Binding a Hydrophobic Surface on a FliH/HrpE Domain Protein

A surface rich in hydrocarbon and aromatic side chains poses a problem of fit: a partner must cover the nonpolar groups without crowding them, while accommodating the polar groups nearby. Here that surface, formed mostly by helices, belongs to a flagellar assembly protein FliH/type III secretion system HrpE domain-containing protein from Liquorilactobacillus. The partner is a 64-residue minibinder that meets it with two helices.

The target sequence is: MKSSAKSILKQAAVAESGQAKAIITKQPLKKTSAAETEKLWLEDGTLNPQTKLISPEKQIELKSVRQQIIDQAKKDAERLKQQGYQAGEAAGQKAGYQAGYQKGLSAGQQAAEKITAQAEKNMQTAMTTTQKYVLERKRELMQFVIKMAETLVKKELDQDPTAINAILQPILLQMQQPEQLLIIRAHPRYHQQLERQMKLEKQKLPGFRYLILDDADKSAYQVSVESDEGLTSFDLGQELERFLQQAEKQVI

The starting binder is: MSGITIIIIILKFIIPTAKEVLDDLSDDDEDDEEFKIGIEVLIELFESALKKYKKREKEEKRRR

Predicted structure:
Amino acid sequence: MKSSAKSILKQAAVAESGQAKAIITKQPLKKTSAAETEKLWLEDGTLNPQTKLISPEKQIELKSVRQQIIDQAKKDAERLKQQGYQAGEAAGQKAGYQAGYQKGLSAGQQAAEKITAQAEKNMQTAMTTTQKYVLERKRELMQFVIKMAETLVKKELDQDPTAINAILQPILLQMQQPEQLLIIRAHPRYHQQLERQMKLEKQKLPGFRYLILDDADKSAYQVSVESDEGLTSFDLGQELERFLQQAEKQVI
Amino acid sequence: MSGITIIIIILKFIIPTAKEVLDDLSDDDEDDEEFKIGIEVLIELFESALKKYKKREKEEKRRR
């Protein structure tokens, strides 16, 4: 490097890829005069003290020129340092901004997806819960309506013994042999009404035979009819419970 | 507000329901035959009650 100091200043340059491709000024010219062949400069770049052949004014001027070259080189070096620092800071800020933006975007998208998924799940749960609530209320209403109907029918049977005919009529309509013996077991309170009704049936069909057996162990809401075709039993409470179970299958 | 009116509403809901239950059973199983008879008895009881309460409602309106 020493022998190529001009080469270093000329090309090594601080080889920066910036816009400031400063080229250090070369040693431009060698002054050759036979009377003045002594070295003007020492190897350290200082002026040879043997330059007394050069006027004092010239020596001062050369030192000033040398100093101006050094000062300009220092200014150029400082400017290149500042440009490198600013470029590095700008690149770092840009890279940091872009990295932070992408990270924030990704995190925001992921958070939004989680919020959306949770909202959809909550909505589906609310819909299912509402449907279940509505079905339970319909079921409770059906049970209430059937209980009210039971109370009404029991009250009717308690107040009017002729209401027993509504129980008998469907049973009698199912019978295929009109001249068989019917054995009717019911609460004693119905005996007179049953006799009256069976006498009417006998007038329609003179071969018709019947026997009314009072059974105090039966409730006022139970009737049994026995014939050659078999035994048919009616219990208001049991029939309403079967009805409720079947009706609930249709509502649900 | 009449208790009679509430009873009529109850009977008007339950009778068609019972008829639908009966229709659902009509084509099927011999085991359902006793159940069909029971449902027919219930329908007859409900219709008889409805007829009586409609008559009572009509009489109550004529007094007012």
């Amino acid at each position: 490097m020493k022998s190529s100091a001009k080469s270093i200043l000329k090309q090594a340059a601080v080889a920066e890829s910036g816009q400031a491709k400063a080229i250090i000024t070369k040693q431009p010219l060698k002054k050759t005069s036979a009377a003045e062949t002594e070295k003007l400069w020492l190897e350290d770049g200082t002026l040879n003290p043997q330059t007394k052949l050069i006027s004092p004014e010239k020596q001062i001027e050369l030192k000033s020129v040398r100093q101006q070259i050094i000062d300009q080189a220092k200014k150029d070096a400082e400017r290149l340092k500042q440009q490198g620092y600013q470029a590095g800071e700008a690149a770092g800020q840009k890279a940091g901004y872009q990295a932070g933006y992408q990270k924030g975007l990704s995190a925001g998208q992921q958070a939004a997806e989680k919020i959306t998924a949770q909202a959809e799940k909550n909505m589906q749960t609310a819909m299912t819960t509402t449907q279940k609530y509505v079905l339970e209320r319909k079921r409770e209403l059906m049970q209430f309506v059937i209980k009210m109907a039971e109370t009404l029918v029991k009250k009717e049977l308690d107040q009017d013994p002729t209401a027993i005919n509504a129980i008998l009529q469907p049973i009698l309509l199912q019978m295929q042999q009109p001249e068989q013996l019917l054995i009717i077991r019911a609460h004693p309170r119905y005996h007179q009404q049953l006799e009256r009704q069976m006498k009417l049936e006998k007038q329609k069909l003179p071969g018709f035979r019947y026997l009314i057996l009072d059974d105090a162990d039966k409730s006022a809401y139970q009737v049994s009819v026995e014939s050659d075709e078999g035994l048919t039993s009616f219990d208001l409470g049991q029939e309403l419970e079967r009805f409720l179970q079947q009706a609930e299958k249709q509502v649900i | 507000m009449s208790g009679i009116t509430i009873i009529i509403i109850i009977l008007k809901f339950i009778i068609p329901t019972a008829k639908e239950v009966l229709d659902d059973l009509s084509d099927d199983d011999e085991d359902d035959e006793e159940f069909k008879i029971g449902i027919e008895v219930l329908i007859e009881l409900f219709e008889s009650a409805l007829k009586k309460y409609k008559k009572r409602e009509k009489e109550e309106k004529r007094r007012r």

All structures are computer models, and all effects on binding are predicted from them rather than measured. Every swap is in the binder, and each mutant is built from and compared with the working design, the best so far.

The first mutant, with serine in place of Glu34 and lysine in place of Val41, is predicted to bind more weakly. Glu34 only grazes the target, but Val41 rests against the target's Ile167, Pro170 and Phe234, where a charge would be poorly solvated. The mutant has no reliable modelled placement, so this explanation is an inference.

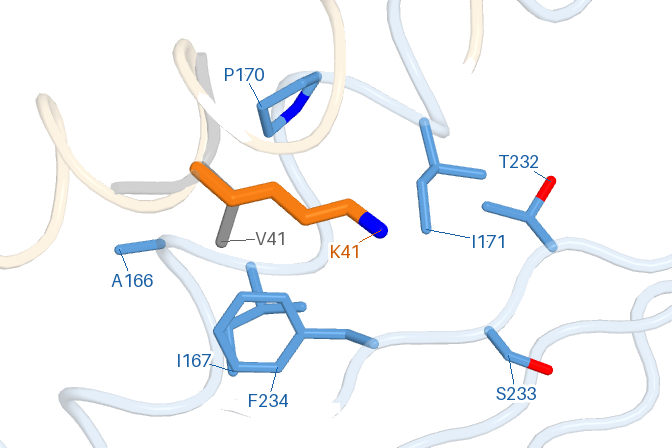
Lysine replaces Val41 near the target's Ile167, Pro170 and Phe234, with the old side chain gray, the new one orange and target residues blue. Each close-up shows one of several predicted models, with close polar atoms joined by dashes; the text counts only contacts that most of the models share.

Tryptophan in place of Val41, with asparagine in place of Leu42, is expected to hurt. Leu42 lies against the target's Phe234, Glu239, Leu240 and Phe243. The new binding geometry is uncertain, but the bulky indole may crowd its site while the amide covers nonpolar surface poorly.

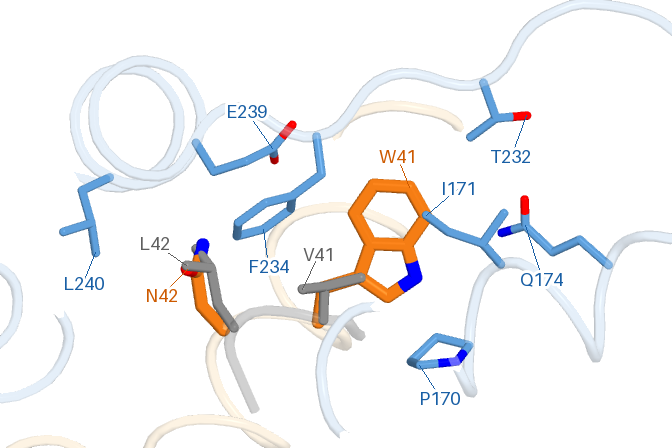
Tryptophan at 41 and asparagine at 42, shown with the target's Pro170, Phe234 and Leu240.

With leucine in place of Ile10 and arginine in place of Lys52, predicted binding is weaker. Ile10 touches the target's Met148, and Lys52 forms salt bridges with its Glu156 and Asp160. Both swaps conserve chemical character, and without a dependable model of the complex the loss remains unexplained.

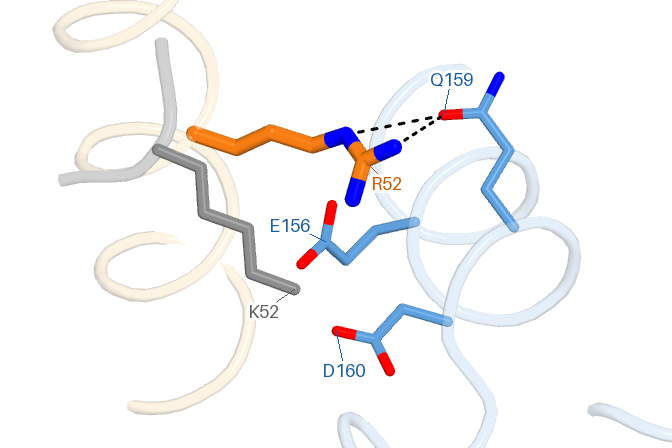
Arginine in place of Lys52, near the target's Glu156 and Asp160.

A mutant carrying lysine in place of Ile10 and leucine in place of Phe46 is predicted to bind more weakly. Lysine would bring charge toward the target's Met148, and leucine offers less surface than the ring that meets its Ala149 and Val153. Either could matter, though the model cannot place this binder with confidence.

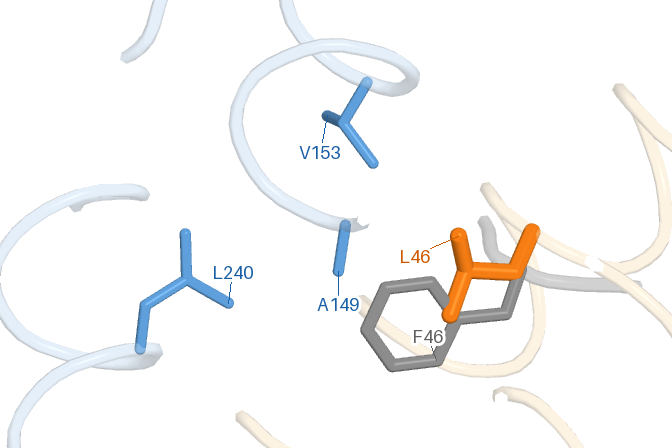
Leucine in place of Phe46, with the target's Ala149, Val153 and Leu240.

Histidine in place of Gly38, together with glutamine in place of Val41, is expected to hurt. Gly38 just brushes the target's Phe234 and Glu239, where a ring may lack room, and glutamine puts a polar group at a nonpolar contact. The bound arrangement is again unresolved, and the working design is still the starting binder.

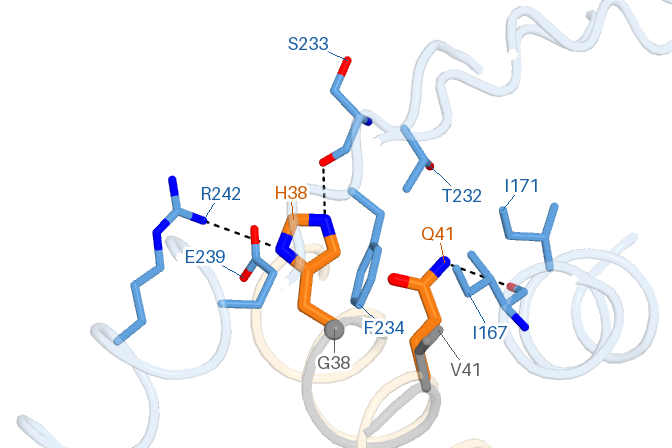
Glutamine at 41 and histidine at 38, with the target's Ile167, Phe234 and Glu239.

The next mutant has isoleucine in place of both Glu20 and Val41, and asparagine in place of Glu44. It is predicted to bind far more tightly. Ile41 keeps valine's contacts and also reaches the target's Ile171, suggesting that one extra carbon fills spare room. Asn44 retains the contact with the target's Ala166, adds a hydrogen bond to that residue's backbone and touches Pro170. Ile20 makes no lasting contact, whereas Glu20 skimmed the target's Gln250. The credit cannot be divided, and all three swaps enter the working design.

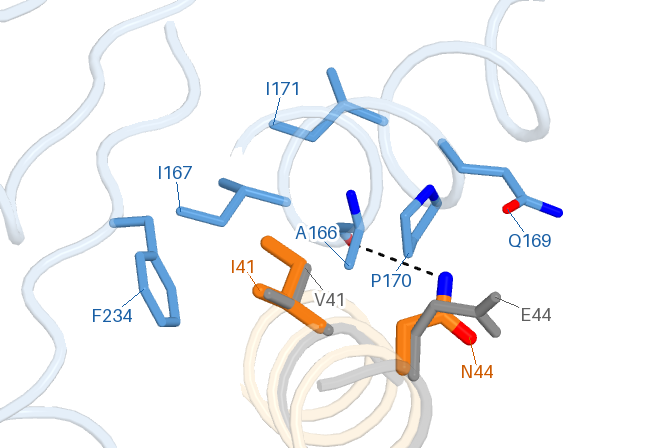
Isoleucine at 41 and asparagine at 44, with the target's Ala166, Ile167, Pro170, Ile171 and Phe234.

Serine in place of both Leu25 and Ile37, with leucine in place of Phe46, is expected to hurt greatly. Leu25, in a loop, hardly reaches the target's Gln246, while Ile37 leans on its Gln174 and Phe46 now meets its Ala149, Val153 and Leu240. No trustworthy complex emerges, but every swap removes nonpolar surface, a plausible cause.

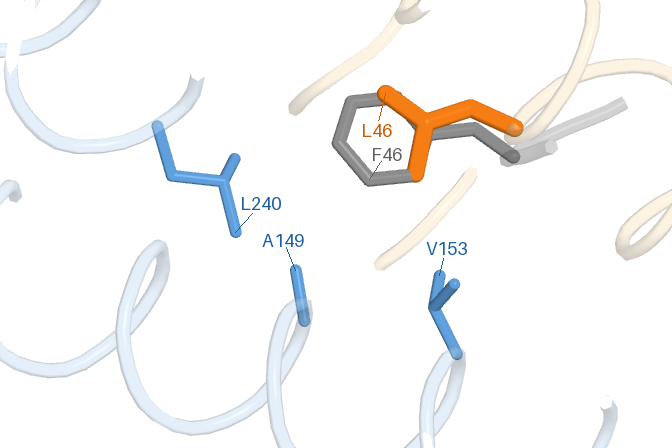
Leucine replacing Phe46, beside the target's Ala149, Val153 and Leu240.

Methionine in place of Phe35 and serine in place of Gly38 give a mutant predicted to bind more weakly. Ser38 hydrogen-bonds to the target's Glu239, and the binder's Glu34 gains a salt bridge to the target's Arg242. However, Phe35 spans the target's Arg242, Phe243 and Gln246, whereas methionine keeps only Arg242. The binder's Thr17 and Ile39 also lose Phe243, so poorer coverage of that ring may outweigh the polar gains.

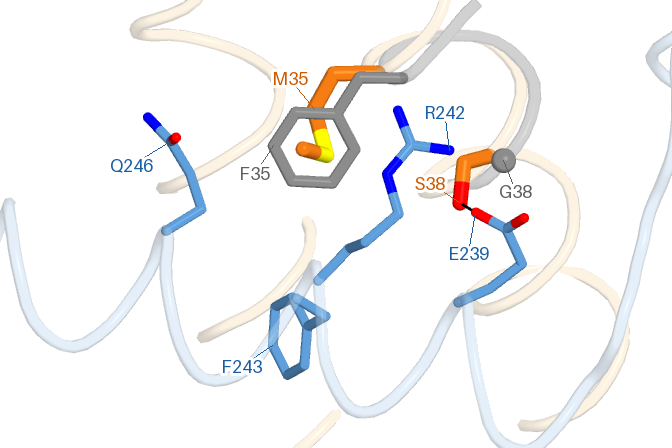
Methionine at 35 and serine at 38, with the target's Glu239, Arg242, Phe243 and Gln246.

Proline in place of Ala18, with tyrosine in place of Ile39, is predicted to weaken binding greatly. Both positions still touch the target's Phe243, and Tyr39 adds a hydrogen bond to the backbone of its Arg242. Yet the binder's Phe13, Val21 and Leu42 lose the target's Met142, Ala247 and Phe243, respectively. Proline, which lacks a backbone NH, may distort the first helix, or tyrosine's bulk may shift the fit.

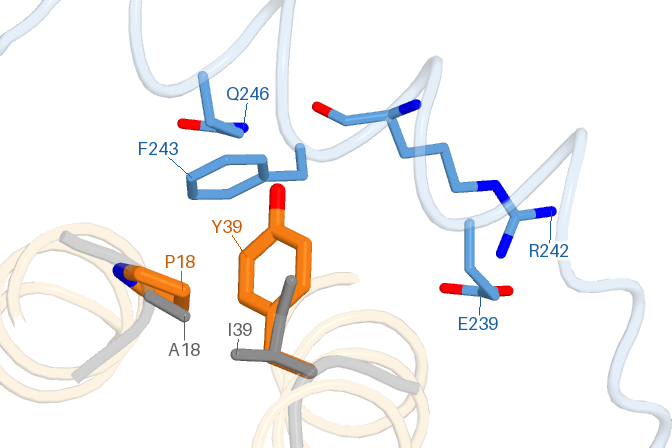
Tyrosine at 39 and proline at 18, with the target's Arg242 and Phe243.

Tyrosine in place of Phe35 and alanine in place of Leu45 are together expected to hurt badly. Leu45 nestles among the target's Val153, Ala166, Ile167 and Phe234, a space that a methyl group would probably leave partly empty. The added hydroxyl at 35 may also contribute, and the modelled placement is too uncertain to tell.

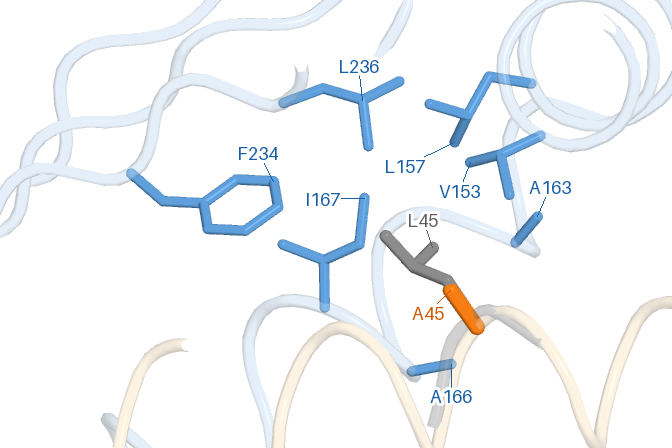
Alanine in place of Leu45, among the target's Val153, Ala166, Ile167 and Phe234.

With lysine in place of Glu34 and serine in place of Gly38, the binder is predicted to bind more tightly. Ser38 again turns glycine's glancing contact into a hydrogen bond with the target's Glu239, this time with Phe35 retained. Lys34 gives up a faint contact with the target's Ser233 and finds no stable partner, although reversing the charge could help at a distance. Neither swap is tested alone, and the working design takes both.

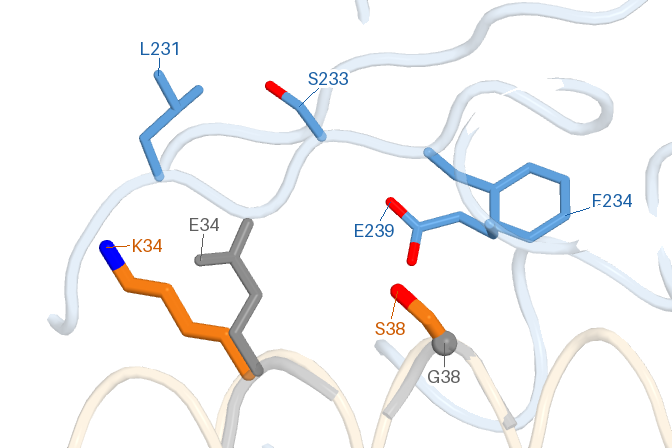
Serine at 38 and lysine at 34, with the target's Ser233, Phe234 and Glu239.

Serine in place of Asp24, with aspartate in place of Ser48, is expected to help. Position 24 still touches the target's Gln250, but its hydrogen bond moves from that residue to Gln246, which may suit a small hydroxyl. Asp48 grazes the target's Ala166, where serine had no regular contact, while the binder's Phe35 slips off the target's Phe243. These contacts do not clearly explain the gain. Both swaps are carried forward.

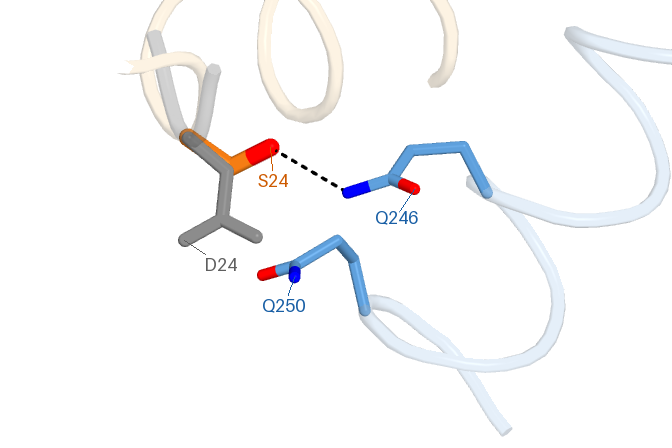
Serine in place of Asp24, with the target's Gln246 and Gln250.

A mutant with alanine in place of Ser38 and phenylalanine in place of Leu42 is predicted to bind far more weakly. Alanine touches the target's Phe234 and Glu239 but cannot supply serine's hydrogen bond. Phe42 keeps leucine's partners and adds the target's Leu236, and Phe35 regains its Phe243. Meanwhile the binder's Leu11, Thr17 and Leu45 lose the target's Leu152, Phe243 and Phe234, respectively, so the larger ring may gain contact at the expense of the wider fit.

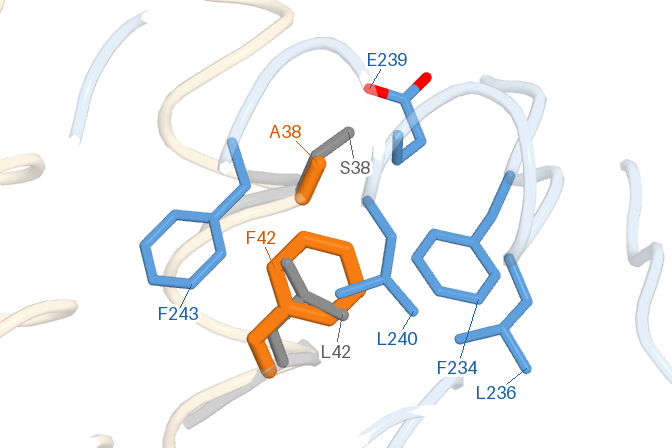
Phenylalanine at 42 and alanine at 38, with the target's Phe234, Leu236, Glu239 and Phe243.

Asparagine in place of Phe13, with tyrosine in place of Phe46, is expected to hurt. Phe13 covers the target's Met142 and Val145, and asparagine holds on to neither. Tyr46 preserves the contacts with the target's Ala149 and Val153, while the binder's Leu42 loses the target's Glu239. The uncovered patch is a likely cause, though tyrosine's hydroxyl may also be costly in nonpolar surroundings.

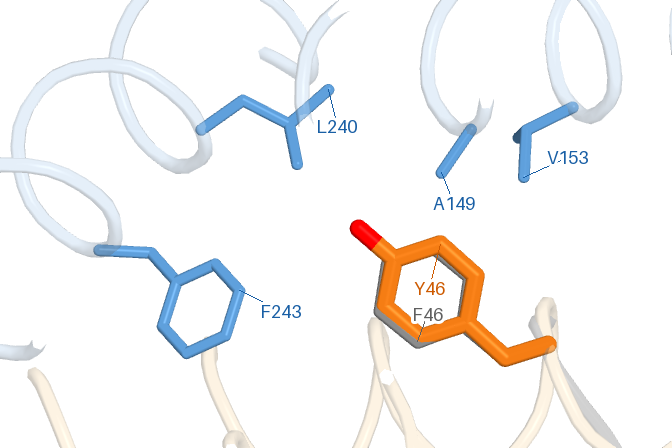
Tyrosine in place of Phe46, near the target's Ala149 and Val153.

With asparagine in place of Leu42 and histidine in place of Tyr53, predicted binding is much weaker. Asparagine again puts an amide where leucine meets the target's Phe234, Leu240 and Phe243, and histidine is smaller and more polar than the ring resting on its Leu152. Lost hydrophobic contact is a reasonable inference, but no convincing bound structure is available to confirm it.

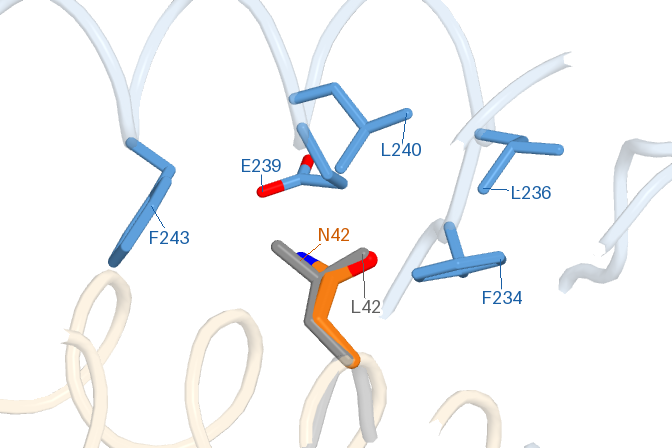
Asparagine in place of Leu42, with the target's Phe234, Leu240 and Phe243.

The best design overall carries Ile20, Ser24, Lys34, Ser38, Ile41, Asn44 and Asp48. It has a confidently modelled interface and is predicted to bind far more tightly than the starting binder.

Its sequence is: MSGITIIIIILKFIIPTAKIVLDSLSDDDEDDEKFKISIEILINLFEDALKKYKKREKEEKRRR

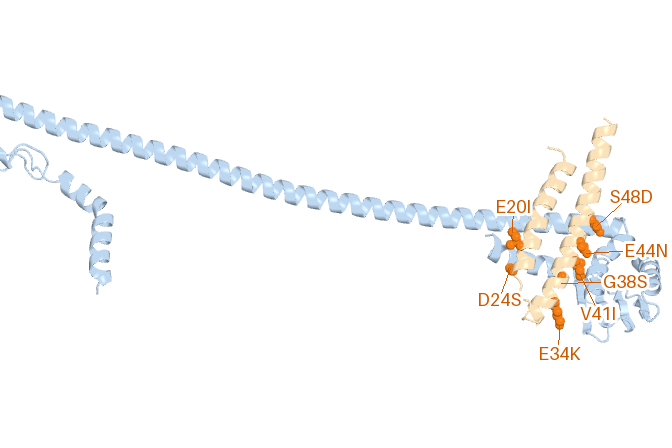
The final complex, with the target pale blue, the binder pale orange and the side chains that differ from the start as orange spheres.

The predictions favor a closely fitted nonpolar core, with the caution that every swap was judged alongside others. On the binder's second helix, that means isoleucine at 41 against the target's Ile167, Pro170, Ile171 and Phe234, leucine at 42 and 45 around the same Phe234, and phenylalanine at 46 against Ala149 and Val153. The binder's Phe35 covers the target's Arg242 and Gln246, and its Phe13 covers Met142 and Val145. The target's Phe243 is enclosed by the binder's Ile14, Thr17, Ala18, Val21, Ile39 and Leu42.

Around this core, the models favor short hydrogen-bonding side chains: Ser38 for the target's Glu239, Asn44 for the backbone of its Ala166 and Ser24 for its Gln246, with Lys52 retained opposite its Glu156 and Asp160. They argue against charges or amides in the core, larger rings at 39, 41 or 42, smaller side chains at 13, 35, 45 or 46, and proline within the first helix. A new contact is not expected to help if it costs the fit elsewhere.